The target is profilin: MSWQSYVDDQLVSSGQVDGAAIIGVDDGSIWATSHTDGFQIRQGEGSGAVELFKHPEDVFNRGITLNGMKYMGIKGDERSIYAKKGATGVALVKTNQTILIAHYNEKMLPGNAAVVTERLGDYLLENGY

The starting design was a 63-residue minibinder: RFFFLSDKEVAEAFRELIRAFDRTQDFLKRRGASAEEYRRLKRAFNEAFEELMDYLYEQRERQ

Computed backbone of the complex, before any changes:
Amino acid sequence: MSWQSYVDDQLVSSGQVDGAAIIGVDDGSIWATSHTDGFQIRQGEGSGAVELFKHPEDVFNRGITLNGMKYMGIKGDERSIYAKKGATGVALVKTNQTILIAHYNEKMLPGNAAVVTERLGDYLLENGY
Amino acid sequence: RFFFLSDKEVAEAFRELIRAFDRTQDFLKRRGASAEEYRRLKRAFNEAFEELMDYLYEQRERQ
């Protein structure tokens, strides 16, 4: 399964998130993206996410910026970061080689978004990624 | 009923909530549960998840 099919088939097609991306943990380069009009990883945001996972507690004071939007950190540890902006939010899940990024809109539920993203993270880890 | 939680306790609370949801969902699949039972499980999970998110959001706002 390609990196793009993980984004399309496991994340966006679940109906639980409206945008998603997978970035490389080394430099934040985009390995796959849903190309969602309302949610795209902008220049510097991938590397910003990588740096944040080095000190995930910083999300509580700094938030995380994705698609040019700042999300307030709710949960941050070495495994995952949950952050929200009003009724929208993001879930980021780190594996050995990747960071999964998922966005949910106001018509979606943050718990459902977190579950599908964490499940893909577990799957990638079990398969050596 | 919520206490002040450390960052580690917050992470564990979310992890356990997701694990409990996954275990219960797998149990329902094995028993051939109805669509209504799945909807009740999902509703309960999402209510708990959002309650924890909102509680922590409010705590962060008070800093």

Nothing here was measured; every structure and every effect on binding is a computed prediction.

The first variant changed the binder's F to L at position 14 and E to D at position 50, and was predicted to weaken binding greatly. In the starting design, F14 on the first helix lay against the target's I74, K75 and Y82, while E50 on the second helix rested on the target's P110. The variant had no reliable placement on profilin, so its new contacts could not be read. Both swaps kept the general chemistry but shortened the reach, which may have left gaps.

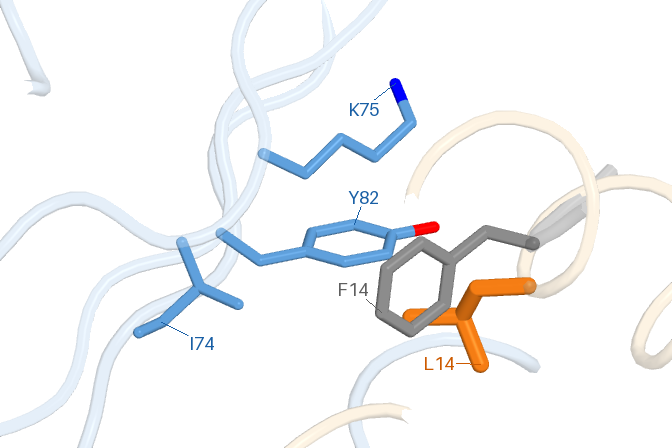
F to L at position 14, overlaid on the earlier pose, with the old side chain gray, the new one orange, and the target's I74, K75 and Y82 blue. These views use one predicted model apiece and draw its polar contacts as dashes; the text goes by what most predictions agree on, which may be fewer bonds.

With I to F at position 18 and N to I at position 46, the design was less likely to bind, by the model. The binder's F18 kept the contact with the target's V115 and added Y82, A114 and E118. Its I46 lay against the target's G111 and N112, but gave up asparagine's contact with L109 and its hydrogen bonds to N112. Other contacts shifted too: the binder's E50 gained a hydrogen bond to the target's G111 backbone, while its F21 left the target's V115 and its D54 lost a salt bridge to the target's K84. The gains apparently did not cover the losses, and neither swap was kept.

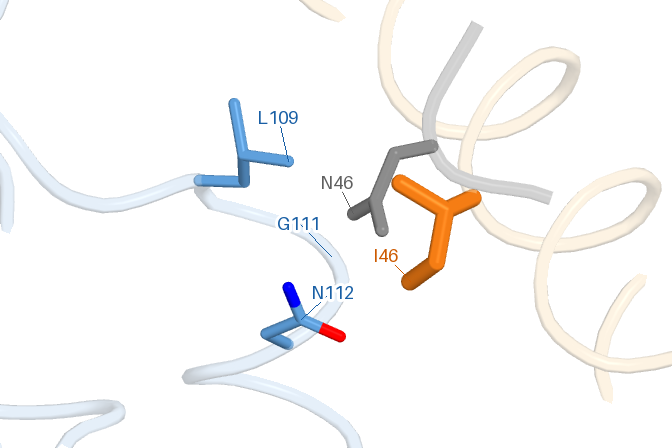
N to I at position 46, beside the target's L109, G111 and N112.

Swapping F to M at position 21 and M to Y at position 53 was predicted to be strongly deleterious. The binder's F21 had covered the target's V115, and its M53 had fitted against the target's I74 and K84. No dependable complex emerged. A rigid tyrosine may have been too bulky where methionine could bend to fit, though losing the ring at 21 could also have been responsible.

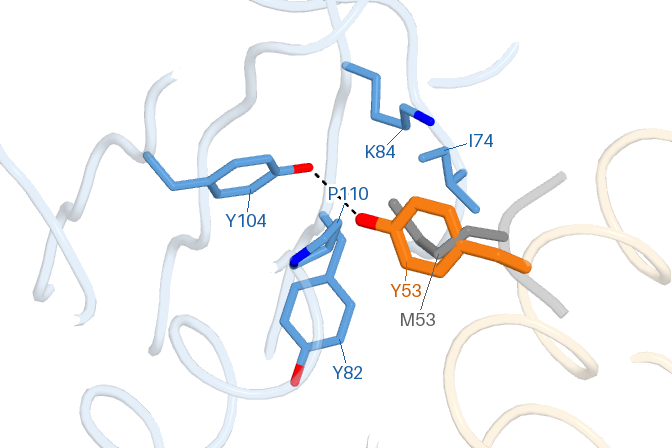
M to Y at position 53, among the target's I74, Y82, K84, Y104 and P110.

Next came D to E at position 7 with F to V at position 14, which made binding far less likely in the model. The binder's D7 had touched the target's F60, and glutamate preserved its charge. Valine, however, is much smaller than the ring that had spanned the target's I74, K75 and Y82, and is less comfortable in a helix. It seemed the likelier cause, but the pose was too uncertain to check.

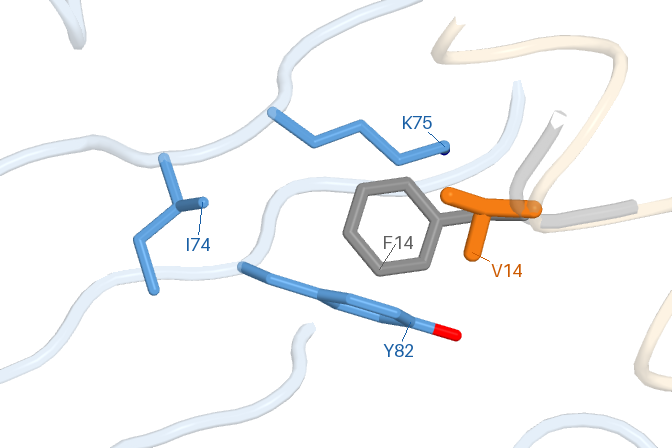
F to V at position 14, facing the target's I74, K75 and Y82.

The variant carrying F to M at position 45 and N to E at position 46 was predicted to weaken binding sharply. The binder's F45 had sat over the target's G111 and V115, next to the hydrogen bonds from the binder's N46 to the target's N112. The model could not settle on an arrangement. Glutamate cannot donate a hydrogen bond as an amide can, and methionine lacks a flat face to lay over glycine, so either swap could have hurt.

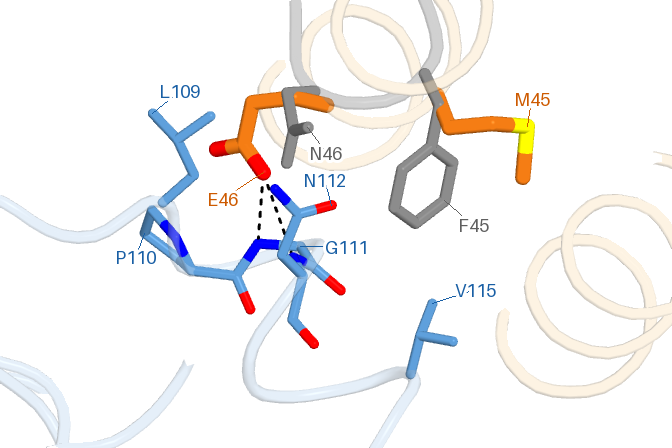
N to E at position 46 and F to M at position 45, near the target's L109, P110, G111, N112 and V115.

Changing F to M at position 49 and E to R at position 50 was also strongly deleterious in the prediction. The binder's F49 had nestled among the target's Y82, P110, G111 and A114, bridging a strand and a helix. No trustworthy new contacts were available. Methionine might have filled that space poorly, while arginine reversed the charge beside the target's P110.

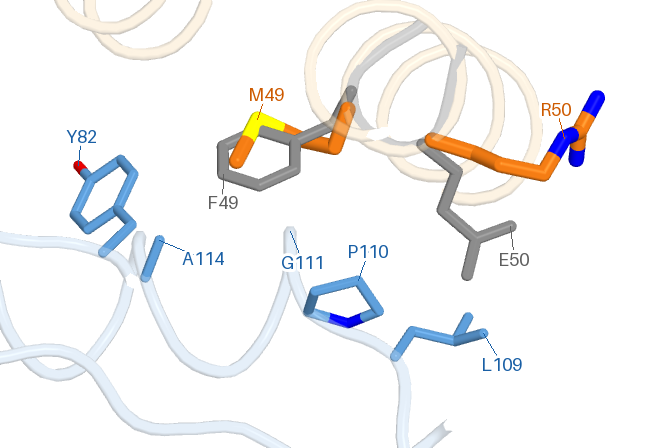
F to M at position 49 and E to R at position 50, overlaid on the earlier pose with the target's Y82, L109, P110, G111 and A114.

Pairing F to M at position 21 with E to R at position 50 left the design much less likely to bind, by the model. The original residues had touched the target's V115 and P110, respectively, and the variant could not be placed with any certainty. Each swap had now fared badly with two different partners, but neither had been tried alone, so the blame could not be divided.

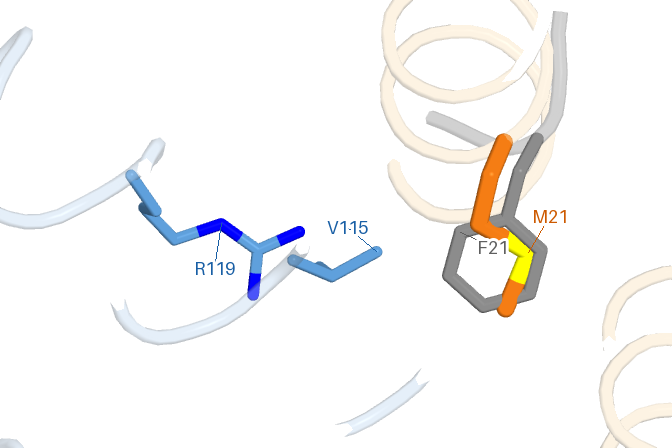
F to M at position 21, next to the target's V115 and R119.

For F to Y at position 49 with L to K at position 56, the prediction was much weaker binding. Tyrosine added a hydroxyl to the ring lodged by the target's Y82 and A114, and lysine put a charge where leucine had met the target's I74. Burying either group without a polar partner is costly. That was a plausible explanation, although there was no credible pose to support it.

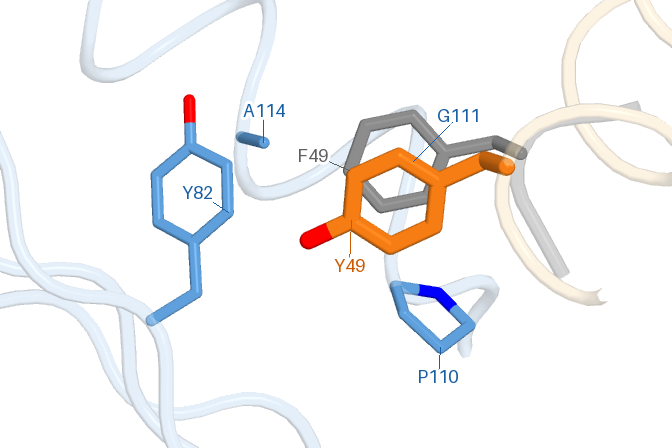
F to Y at position 49, among the target's Y82, P110, G111 and A114.

The swaps F to R at position 14 and D to P at position 54 were predicted to be highly deleterious. Arginine brought a charge to the patch around the target's I74, close to the like charge of its K75. Proline removed the salt bridge to the target's K84 and, lacking a backbone NH, probably disturbed the binder's second helix. The binding mode was left unresolved.

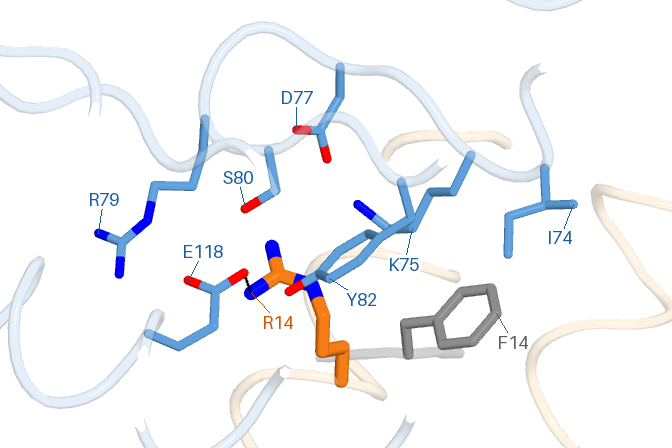
F to R at position 14, with target residues including I74, K75, D77, Y82 and E118.

A variant with V to A at position 10 and A to R at position 11 was, by the model, far less likely to bind. The binder's V10 had leaned on the target's K75, and its A11 on the target's D77. Arginine might have paired with that aspartate, but the binder's R15 already did so, and no convincing complex formed. Crowding at 11 or lost packing at 10 could account for this.

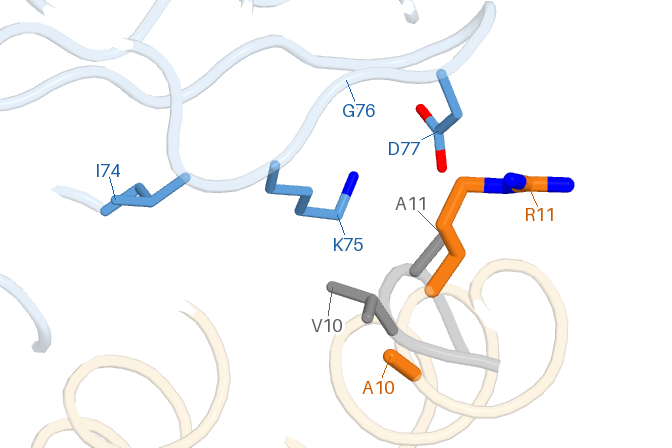
A to R at position 11 and V to A at position 10, along the target's I74, K75, G76 and D77.

Combining E to Q at position 50 with M to I at position 53 was predicted to weaken binding severely. The binder's E50 had met the target's P110, and its M53 the target's I74 and K84. Glutamine removed a charge at nearly constant size, and isoleucine stayed hydrophobic. The old contacts did not explain so large an effect, and the new ones were undetermined.

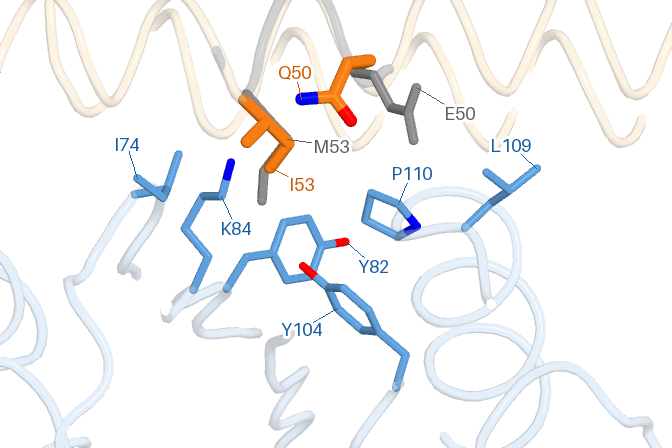
M to I at position 53 and E to Q at position 50, overlaid on the earlier pose near target residues including I74, K84 and P110.

With E to P at position 50 and Y to R at position 57, predicted binding again weakened greatly. The binder's Y57 had lain across the target's M72, I74 and K84, so arginine would have brought a positive charge near that lysine. Proline, meanwhile, risked kinking the binder's second helix right after F49. Either could explain why the variant found no definite seat.

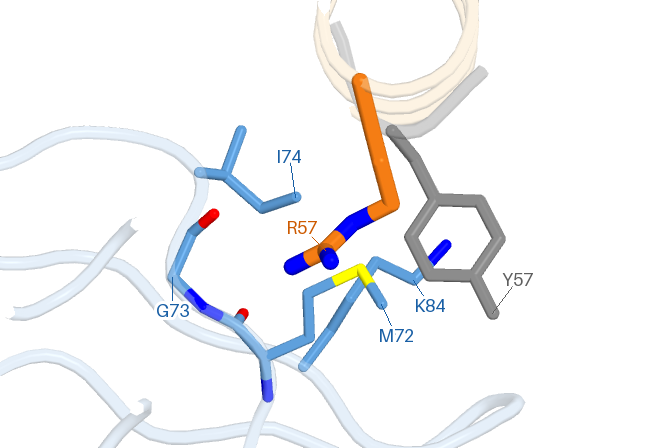
Y to R at position 57, overlaid on the earlier pose with the target's M72, G73, I74 and K84.

Exchanging A to L at position 11 and N to H at position 46 made the design much less likely to bind in the model. Leucine needed more room than alanine had taken against the target's D77. Histidine can form hydrogen bonds, but its ring may not have reproduced asparagine's geometry at the target's N112. Without a reliable structure, both ideas remained conjecture.

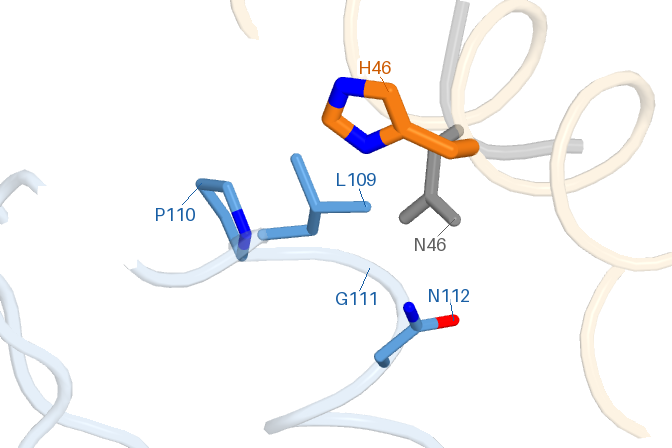
N to H at position 46, beside the target's L109, P110, G111 and N112.

The next variant, F to Y at position 45 plus E to I at position 50, was predicted to be very deleterious. It added a hydroxyl to the ring covering the target's G111 and V115, and set a branched hydrophobe where glutamate had met the target's P110. Its placement was uncertain, but the close approach to the start of this target helix may have left little room for altered shapes.

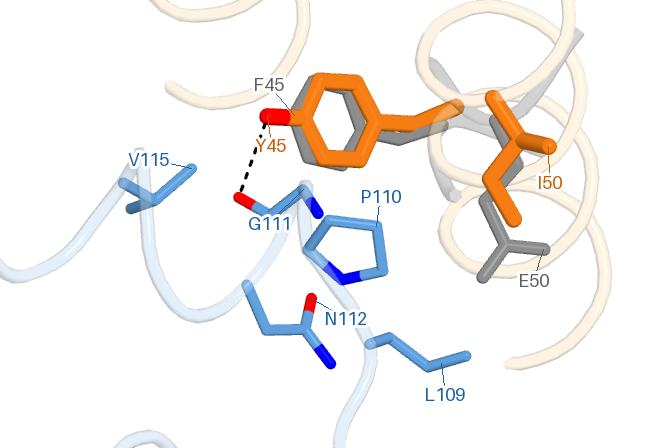
F to Y at position 45 and E to I at position 50, around the target's L109, P110, G111, N112 and V115.

Swapping A to I at position 11 and F to L at position 45 was expected to weaken binding by a wide margin. The first swap added bulk against the target's D77, and the second took it away over the target's G111 and V115. No clear pose resulted, which suggested that hydrophobic character alone was not enough at one or both sites.

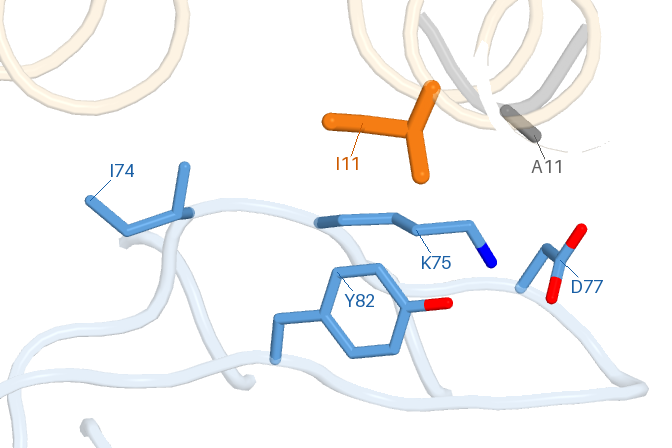
A to I at position 11, overlaid on the earlier pose with the target's I74, K75, D77 and Y82.

When F to Y at position 14 was joined by E to Q at position 50, the model found binding far less likely. Both swaps nearly preserved shape, yet neither the ring's contacts with the target's I74, K75 and Y82 nor the contact with its P110 could be confirmed. An unsatisfied hydroxyl or the missing negative charge might have been enough.

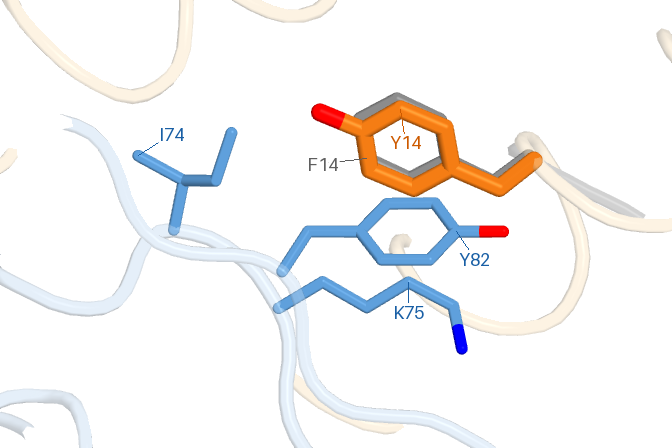
F to Y at position 14, facing the target's I74, K75 and Y82.

Together, F to L at position 49 and Y to E at position 57 were predicted to be strongly deleterious. Leucine may have underfilled the space among the target's Y82, P110, G111 and A114, while glutamate replaced the ring lying on the target's M72, I74 and K84. The complex was too poorly defined to separate these effects. The starting sequence remained the best design so far.

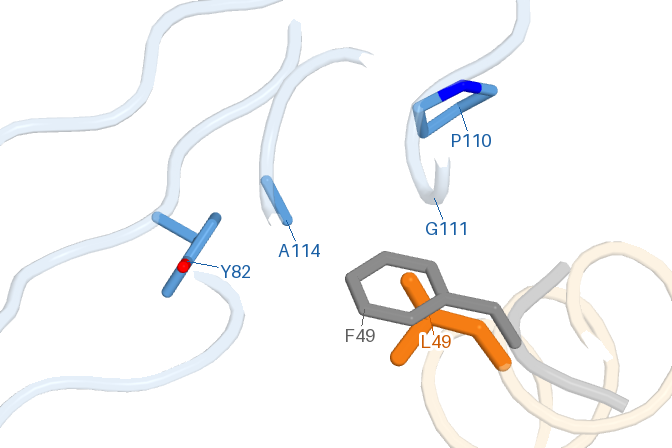
F to L at position 49, among the target's Y82, P110, G111 and A114.

Combining K to E at position 42 with Y to E at position 57 was predicted to strengthen binding. The binder's E57 gave up tyrosine's contact with the target's M72, but stayed against I74 and formed a salt bridge with K84. Position 42 had no persistent target contact before or after, although its charge reversal could have acted through the binder's own stability or longer-range electrostatics. The result also pointed to leucine at 49 as the likelier problem in the preceding variant. Both swaps were carried forward in what became the best design so far.

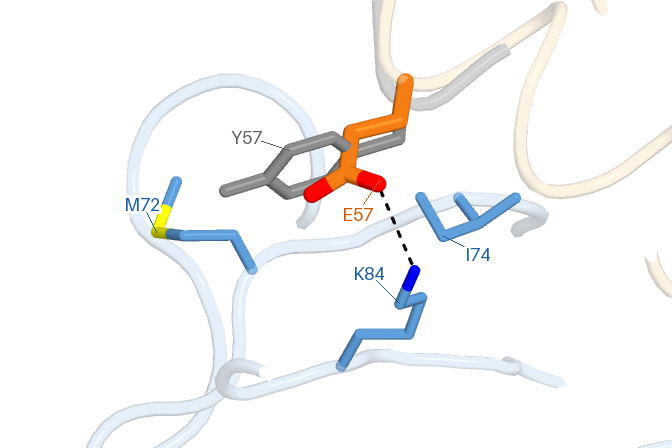
Y to E at position 57, beside the target's M72, I74 and K84.

On that background, D to A at position 7 and M to I at position 53 were predicted to be beneficial. The binder's A7 no longer lay on the target's F60 and only grazed the target's E57. Its I53 kept methionine's contacts with the target's I74 and K84 and also reached P110, while its R60 gained a hydrogen bond to the backbone of the target's F60. The binder's D54 and E57 both lost their salt bridges to the target's K84, so those appeared dispensable. Broader packing at 53 may have helped, though the swap at 7 could share the credit, and both were kept. In hindsight, glutamine at 50 became the main suspect in the earlier variant containing I53, allowing for the different background.

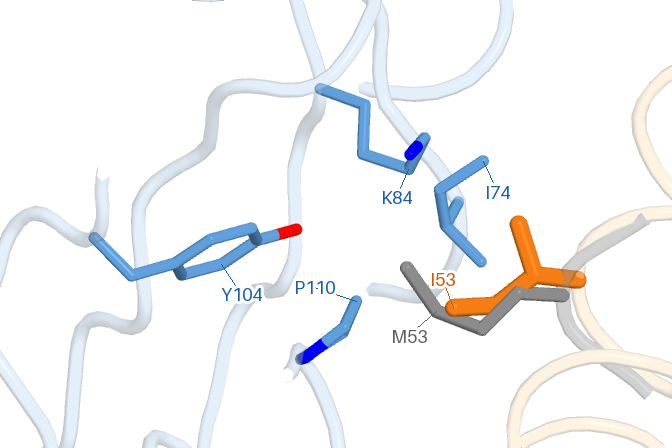
M to I at position 53, among the target's I74, K84, Y104 and P110.

That variant was the best overall, carrying D to A at position 7, K to E at position 42, M to I at position 53 and Y to E at position 57. By the model, it had a well-defined interface and was far more likely to bind than the starting design.

Its sequence was: RFFFLSAKEVAEAFRELIRAFDRTQDFLKRRGASAEEYRRLERAFNEAFEELIDYLEEQRERQ

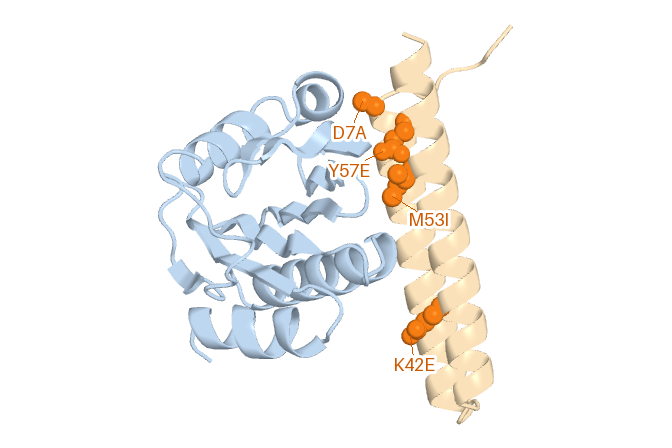
The whole final complex, with profilin pale blue, the binder pale orange, and the side chains that differ from the start as orange spheres.

Against profilin, the predictions favored two helices presenting a hydrophobic face built around phenylalanines. The binder's F14 covered the target's I74, K75 and Y82; its F49 sat among the target's Y82, P110, G111 and A114; and its F45, F21 and I18 gathered around the target's V115. Every variant that replaced one of these rings fared far worse, even with tyrosine, although each also carried a second swap. Polar contacts bordered this core, joining the binder's R15 to the target's D77, its D22 and Q25 to the target's R119, and its N46 amide to the target's N112. The binder's R60 finished with hydrogen bonds to the backbone of the target's F60 and G73.

The predictions also favored keeping valine at binder position 10, a small residue at 11, asparagine at 46 and glutamate at 50, though the modest contact at 50 did not explain that preference. Prolines in the second helix, tyrosine at 53, and positive charges at 50, 56 or 57 appeared only in much poorer variants and looked best avoided. The predicted gains came with the phenylalanine core intact, from alanine at 7 paired with a branched hydrophobe at 53, and from glutamates at 42 and 57.